# Designing a minibinder for an HxlR family regulator

The target is an HxlR family transcriptional regulator from Pseudomonadota.

Target sequence: MGQGEIEVTAAASADGPGRLSANHRHQPNWSFDPQCPVRDVLDRIGDKWSTLILVTLANGPHRFSAVQRAIPDISKRMLTQTFRDLERDGLIARTVFPTKPPSVEYCLTPLGETLLEPLTVLVRWADRSHTAIRNARLAYDGTS

Starting binder sequence: SEESEEERKEKRKRRYFRIIARIARRILKRRGLSEEEIEKVLKEGREELEKSDFEASSPLDLLRGLGMLLEKAEKYQ

Here is the predicted structure of the unmutated complex.
Amino acid sequence: MGQGEIEVTAAASADGPGRLSANHRHQPNWSFDPQCPVRDVLDRIGDKWSTLILVTLANGPHRFSAVQRAIPDISKRMLTQTFRDLERDGLIARTVFPTKPPSVEYCLTPLGETLLEPLTVLVRWADRSHTAIRNARLAYDGTS
Amino acid sequence: SEESEEERKEKRKRRYFRIIARIARRILKRRGLSEEEIEKVLKEGREELEKSDFEASSPLDLLRGLGMLLEKAEKYQ
């Protein structure tokens, strides 16, 4: 079974205070609950704009317009909505500074920063696999 | 212009490396690497970047550079 990318032995770290089930540490949980947190995360970060915004903010806090300049093909409406979604998930934070007029900056939260490492692994895989994926797509399209 | 395009590229590479190095330090400290091991990773990564034609032209290039540093760290873990 070559499923090394999903090592559920780290489930011991999911046993926070008040959760005392040792059974979670000895076996993977294969229950495919529709409210599974893995599925929720994949739905959120699979969005086209969320990853680009998170990576942009990895460089430090940004004003709205600075993020838009870094991602010039995003609309203001889409950027606003994606900021709200990321803030709701606790991945970014908005800070209002007492300037005149008030200024607003967006930054990664500590939770958001922890997401960068898994994202680098995905990008590395995508870069290594790009040619194979493109060739498979061409072959499929040529026989359909 | 007094500054050549080659000089501008080198400035962008140095700035780019400072950003990914700052992020990598935080990650590698959480992984438990020593300060000495972190500095070796960063030195190796800087040398690789200096040899490459890599350009920081999009936000995703930060993930590529950061991933390169984290890969180099694997031998210290």
């Amino acid at each position: 079974m070559g499923q090394g990318e999903i090592e559920v032995t780290a489930a011991a770290s999911a046993d926070g205070p008040g959760r005392l089930s040792a059974n979670h540490r000895h076996q993977p949980n294969w229950s495919f609950d529709p409210q599974c947190p893995v599925r929720d995360v994949l739905d959120r970060i699979g969005d086209k704009w969320s990853t680009l915004i998170l990576v942009t903010l990895a460089n430090g806090p940004h004003r709205f317009s600075a993020v838009q300049r870094a991602i010039p093909d995003i609309s203001k409406r889409m950027l606003t909505q994606t900021f709200r979604d990321l803030e709701r998930d606790g991945l970014i934070a908005r800070t209002v500074f007492p300037t005149k007029p008030p200024s607003v900056e967006y930054c990664l939260t500590p939770l958001g920063e922890t997401l960068l490492e898994p994202l680098t692994v995905l990008v590395r895989w995508a870069d290594r696999s790009h040619t194979a994926i493109r060739n498979a797509r061409l072959a499929y399209d040529g026989t359909s | 212009s007094e500054e050549s395009e080659e000089e501008r590229k080198e400035k962008r590479k140095r700035r780019y490396f400072r950003i990914i190095a700052r992020i990598a330090r935080r990650i590698l400290k959480r992984r438990g690497l020593s300060e000495e091991e972190i500095e070796k990773v960063l030195k190796e990564g800087r040398e690789e970047l200096e040899k490459s034609d890599f350009e920081a032209s999009s936000p995703l290039d930060l993930l590529r550079g950061l991933g390169m540093l984290l890969e180099k760290a694997e031998k210290y873990q």

All structures and binding changes described here are computational predictions, not experimental observations.

## Step 1. Binder positions 26 and 31

With R26->H/R31->Y, predicted affinity falls sharply. In the starting design, these helix 1 arginines form salt bridges with the target's E113 and E117, respectively. The variant has no reliable modelled placement, plausibly because two largely neutral rings cannot replace long, positive side chains. The starting design remains the current lead.

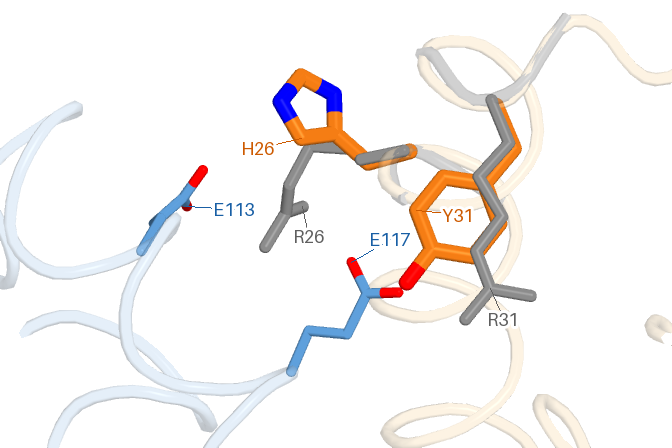
R26->H/R31->Y is overlaid on the earlier pose near target E113 and E117, with old side chains gray, new ones orange and target residues blue. Here and below, any dashes link polar atoms that lie close in one sampled model; the text goes by what most predictions agree on, which may be fewer bonds.

## Step 2. Binder positions 22 and 31

R22->K/R31->K improves predicted binding. Both lysines preserve the charge and roles of the arginines: K22 hydrogen-bonds to the backbone of target N59, and K31 pairs with target E117. Binder L70 also gains contact with E117. Neither mutation can be credited alone, and both enter the current lead.

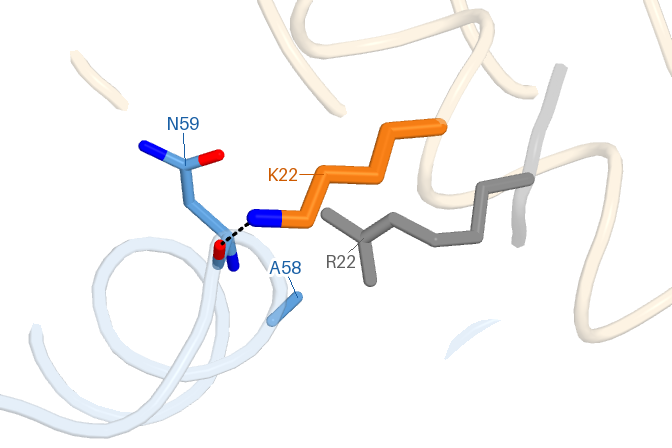
R22->K is shown beside target A58 and N59.

## Step 3. Binder positions 30 and 63

R30->Y/L63->A is predicted to destabilize the complex severely. In the current lead, R30 forms a salt bridge with target E113, while L63, on helix 3, rests against the target's hydrophobic V55, L119 and V123. The variant cannot be placed with confidence, perhaps reflecting the combined loss of charge and nonpolar bulk. It is discarded.

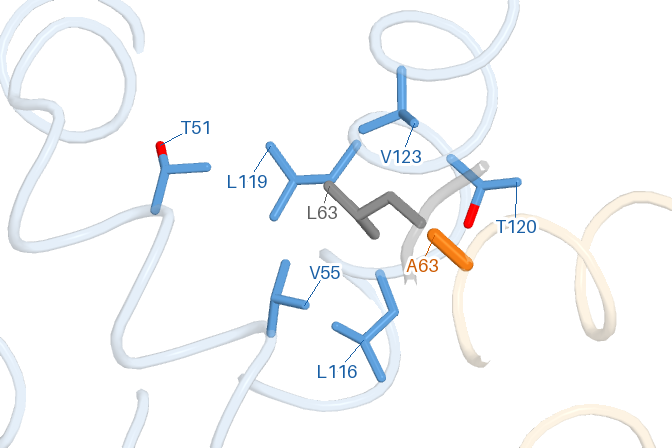
L63->A is shown among target T51, V55, L116, L119, T120 and V123.

## Step 4. Binder positions 27, 57 and 75

Predicted affinity rises with I27->V/S57->K/K75->R. These positions, in helix 1, a loop and helix 3, make no consistent target contact before or after mutation. Binder K22 gains a further hydrogen bond and close contact with target N59, but the contacts do not reveal how the mutations help. All three join the current lead.

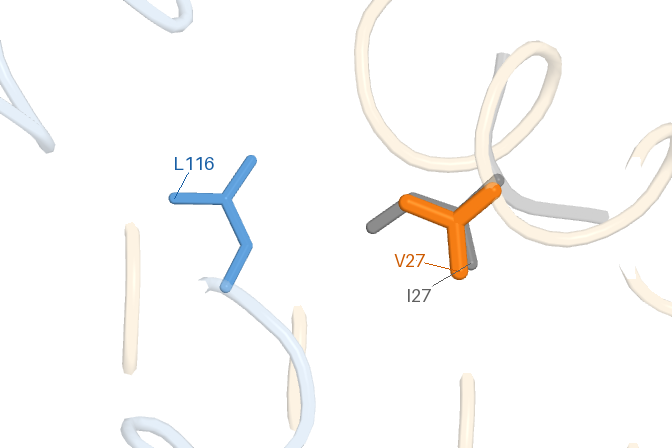
I27->V is shown near target L116.

## Step 5. Binder positions 31 and 60

K31->H/L60->Y reduces predicted binding. H31 offers target E117 a hydrogen bond in place of a salt bridge, while Y60, on helix 3, touches target L52 as leucine did. Small contacts appear elsewhere, but binder K22 loses its hold on target N59. The lost charge or a shift caused by the larger ring could be responsible, and neither mutation is kept.

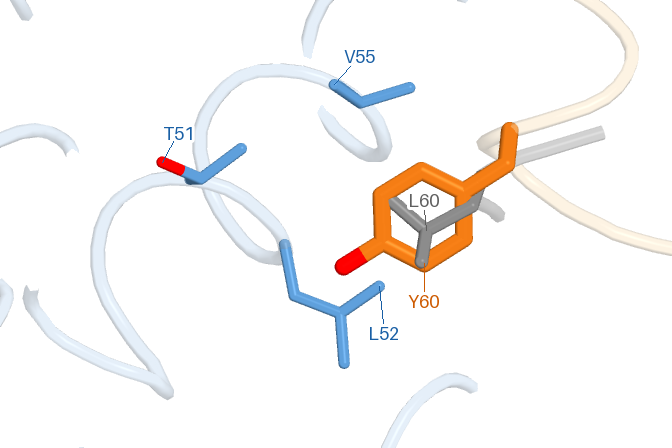
L60->Y is shown beside target T51, L52 and V55.

## Step 6. Binder positions 19 and 63

Predicted affinity is much lower with I19->L/L63->F. L19, on helix 1, still touches target N59. F63 retains leucine's target partners V55, L119, T120 and V123 and also reaches T51. However, binder K22 loses part of its contact with N59, and binder L70 moves from target E117 to T120. The ring may be too bulky to sit here without disturbing the fit. The current lead stands.

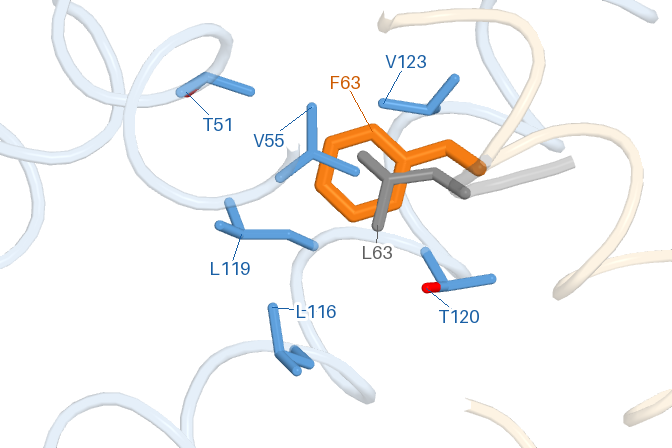
L63->F is shown among target T51, V55, L119, T120 and V123.

## Step 7. Binder positions 63 and 64

L63->F/R64->Q is predicted to be harmful. F63 again reaches target T51, and binder L66 loses contact with target T120. Neutral Q64 gives up the salt bridge to target D127, making a backbone hydrogen bond with target R124 instead. Two setbacks cast suspicion on F63, although the lost charge may matter too. The pair is dropped.

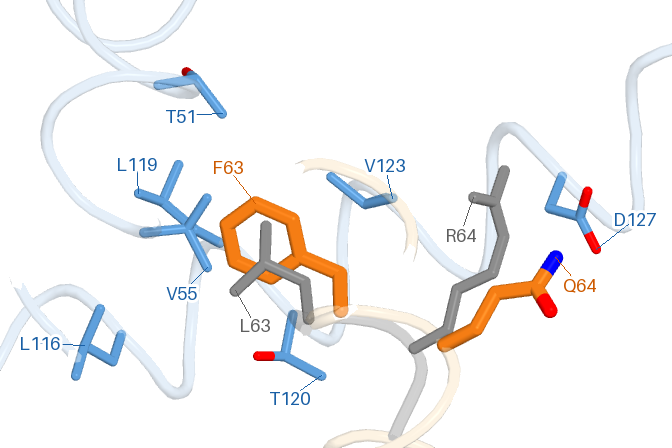
L63->F/R64->Q is shown with target V55, L119, V123 and D127.

## Step 8. Binder positions 26 and 30

R26->Q/R30->H greatly reduces predicted binding. In the current lead, R26 pairs with target E113 and hydrogen-bonds to the backbone of target A58, while R30 bonds to the backbone of E113. No dependable pose emerges for the variant, which is set aside. Shorter, largely uncharged side chains probably cannot sustain this network.

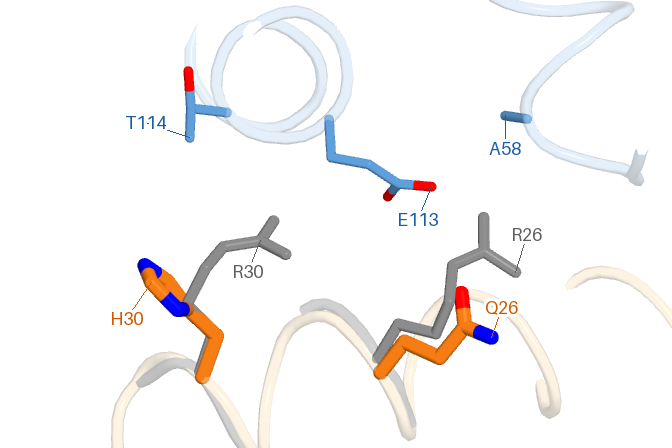
R26->Q/R30->H is overlaid on the earlier pose near target A58, E113 and T114.

## Step 9. Binder positions 3, 62 and 70

Predicted binding is essentially unchanged by E3->L/L62->I/L70->F. Position 3 lies in a loop with no stable target contact either way. On helix 3, I62 preserves the contact with target V55, and F70 touches target T120 as well as E117, while binder L66 loses T120. These positions seem to tolerate other hydrophobic shapes, but the current lead is not replaced.

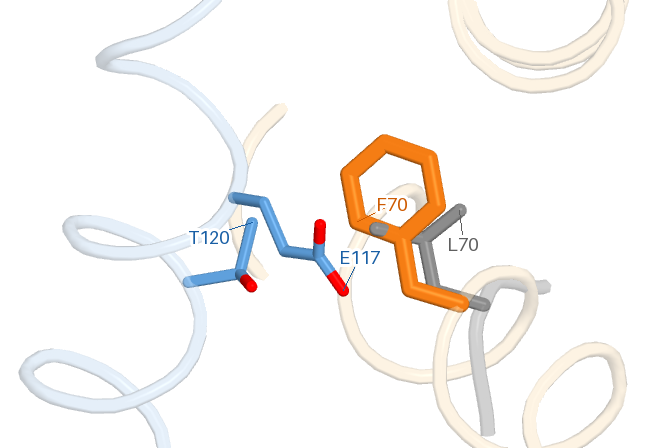
L70->F is shown beside target E117 and T120.

## Step 10. Binder positions 63 and 70

L63->T/L70->Q is predicted to be very harmful. T63 keeps target V55 and V123 but no longer reaches L119 or T120. Where L70 lay against target E117, Q70 only grazes that residue and its neighbours. Making both leucines polar probably weakens the packing along helix 3, and the variant is rejected.

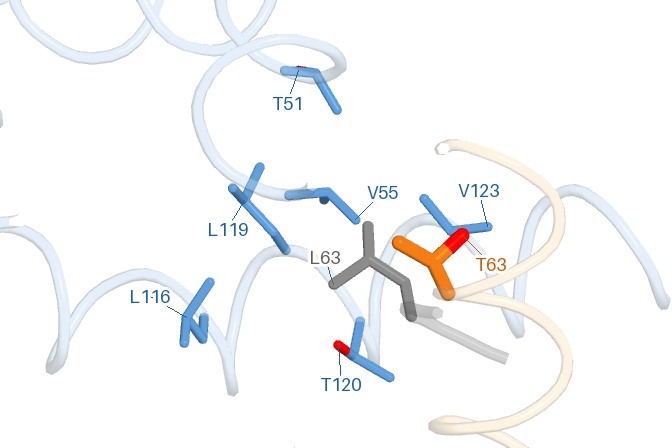
L63->T is shown among target V55, L119, T120 and V123.

## Step 11. Binder positions 26, 70 and 71

With R26->N/L70->H/E71->D, predicted affinity drops steeply. Short, neutral N26 loses arginine's links to target A58 and E113. H70 adds a hydrogen bond to target E117 and a contact with T120, while D71, on helix 3, keeps the salt bridge to target R124 and adds one to R128. These gains evidently do not compensate, making the loss of R26 the likeliest cause. Nothing is carried forward.

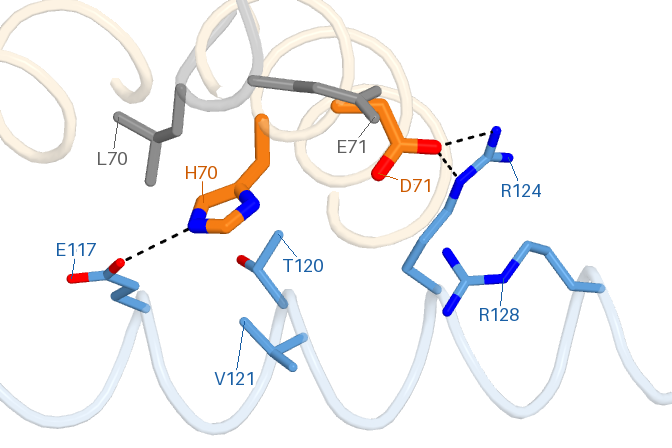
L70->H/E71->D is shown with target E117, T120, R124 and R128.

## Step 12. Binder positions 37, 62 and 66

E37->Q/L62->I/L66->I is predicted to be harmless, with no clear benefit. Position 37, on helix 2, has no lasting target contact in either form. I62 and I66 touch target V55 and T120, respectively, as the leucines did, probably because size and hydrophobicity are conserved. The current lead stays.

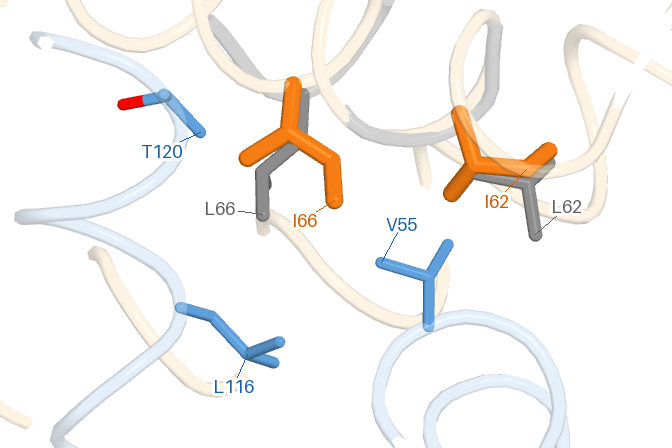
L62->I/L66->I is shown beside target V55, L116 and T120.

## Step 13. Binder positions 60 and 63

L60->F/L63->V is predicted to destabilize the complex strongly. F60 spreads beyond target L52 to T51, V55 and V123, and the smaller V63 keeps leucine's partners. Meanwhile, binder K22 loses target N59 entirely, as it did with Y60 in step 5. A ring at position 60 may therefore shift the binder, though V63 could also contribute. Both mutations are left behind.

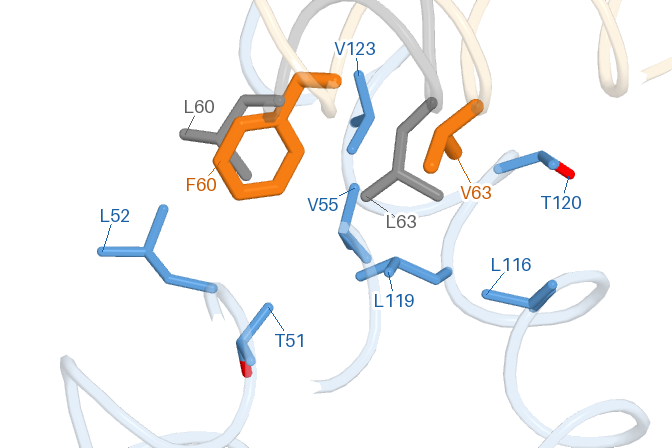
L60->F/L63->V is shown with target T51, L52, V55, L119 and V123.

## Step 14. Binder positions 30 and 63

Predicted affinity is lower with R30->K/L63->A. K30 only brushes target E113, losing arginine's hydrogen bond to its backbone. A63 touches target V55 and V123 but falls short of L119 and T120. The penalty is milder than with Y30 and A63 in step 3, hinting that a flexible, positive residue suits position 30 better, although the backgrounds differ. The current lead is retained.

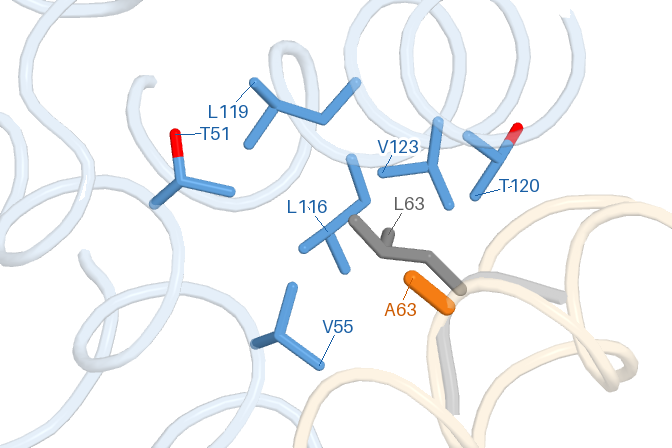
L63->A is shown with target V55, L119, T120 and V123.

## Step 15. Binder positions 62 and 71

L62->I/E71->R is predicted to stabilize the complex. I62 maintains contact with target V55. R71 gives up a salt bridge with target R124 and lies against that residue despite their like charges. Arginines can stack, but these contacts do not readily explain the gain. The neutral results with I62 in steps 9 and 12 point toward R71 without isolating it. Both mutations enter the current lead.

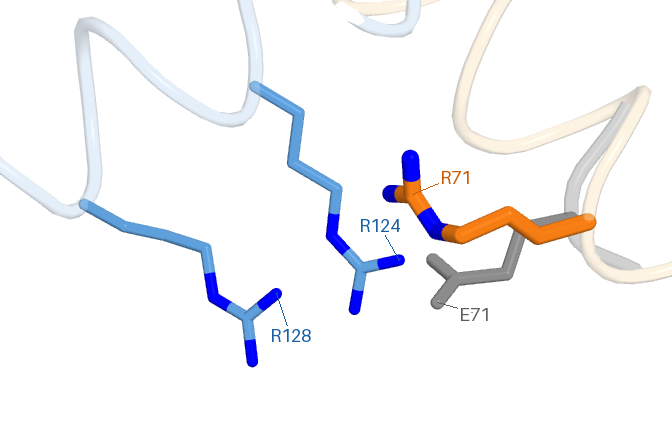
E71->R is shown beside target R124 and R128.

## Step 16. Binder positions 30, 66 and 71

Predicted binding is greatly reduced by R30->F/L66->H/R71->K. The mutations replace the binder's partners for target E113, T120 and R124, respectively, and the resulting pose is too uncertain to interpret. F30 cannot form a salt bridge and H66 is more polar than leucine, so either could be at fault, as could K71. None is adopted.

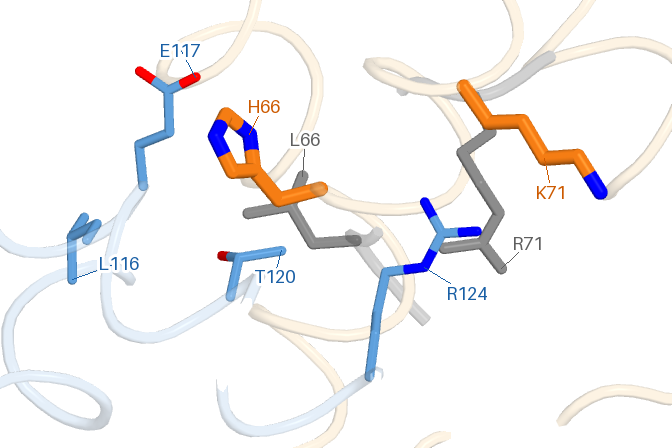
L66->H/R71->K is shown with target L116, E117, T120 and R124.

## Step 17. Binder positions 31 and 66

K31->R/L66->T lowers predicted affinity substantially. R31 keeps the salt bridge to target E117 and T66 still touches target T120, while binder R26 loses its hydrogen bond to the backbone of target A58. Threonine may offer too little nonpolar surface, since isoleucine was tolerated here, but R31 also reverses part of step 2. The current lead holds.

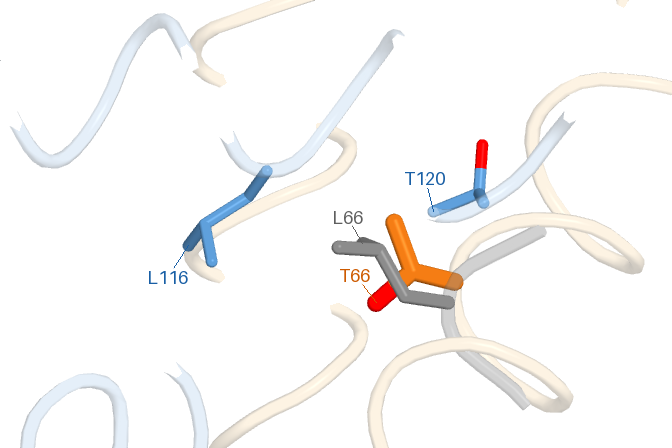
L66->T is shown beside target L116 and T120.

## What this target wants from a binder

The best design comes from step 15 and carries R22->K/I27->V/R31->K/S57->K/L62->I/E71->R/K75->R. Its predicted binding is greatly improved over the start, and its interface is modelled with confidence.

Final binder sequence: SEESEEERKEKRKRRYFRIIAKIARRVLKRKGLSEEEIEKVLKEGREELEKSDFEAKSPLDILRGLGMLLRKAERYQ

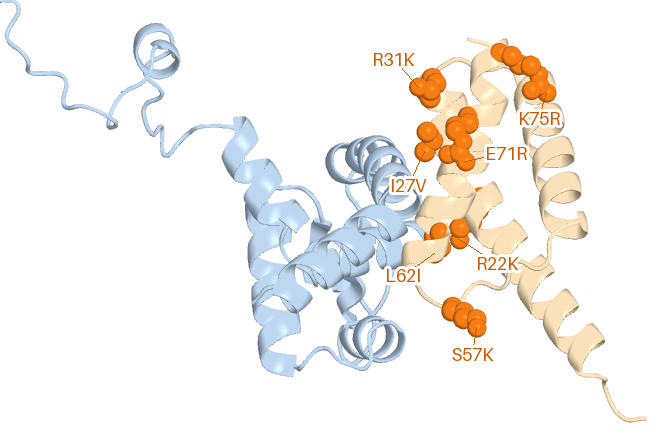
The final complex shows the target in pale blue and the binder in pale orange, with side chains that differ from the start as orange spheres.

On helix 1, the predictions favor long, positive side chains: R26 and R30 facing target E113, K31 facing target E117, and K22 bonding to the backbone of target N59. Binder I19 and I23 add packing against target N59 and A58.

On helix 3, they favor medium-sized aliphatic residues. Binder L63 sits among target V55, L119, T120 and V123, and every variant replacing it has lower predicted affinity, though each carries another mutation. Binder P59 and L60 cover target L52, while leucine or isoleucine suits positions 62 and 66, against target V55 and T120. Position 70 accepts leucine or phenylalanine. Binder R64 pairs with target D127, and R71 is favored beside target R124, at least together with I62.

The predictions argue against removing the positive charges from helix 1, placing rings at positions 60 or 63, shrinking L63, or making positions 63, 66 or 70 polar. Extra contacts at one position are no guarantee of higher predicted affinity, especially when contacts elsewhere are lost.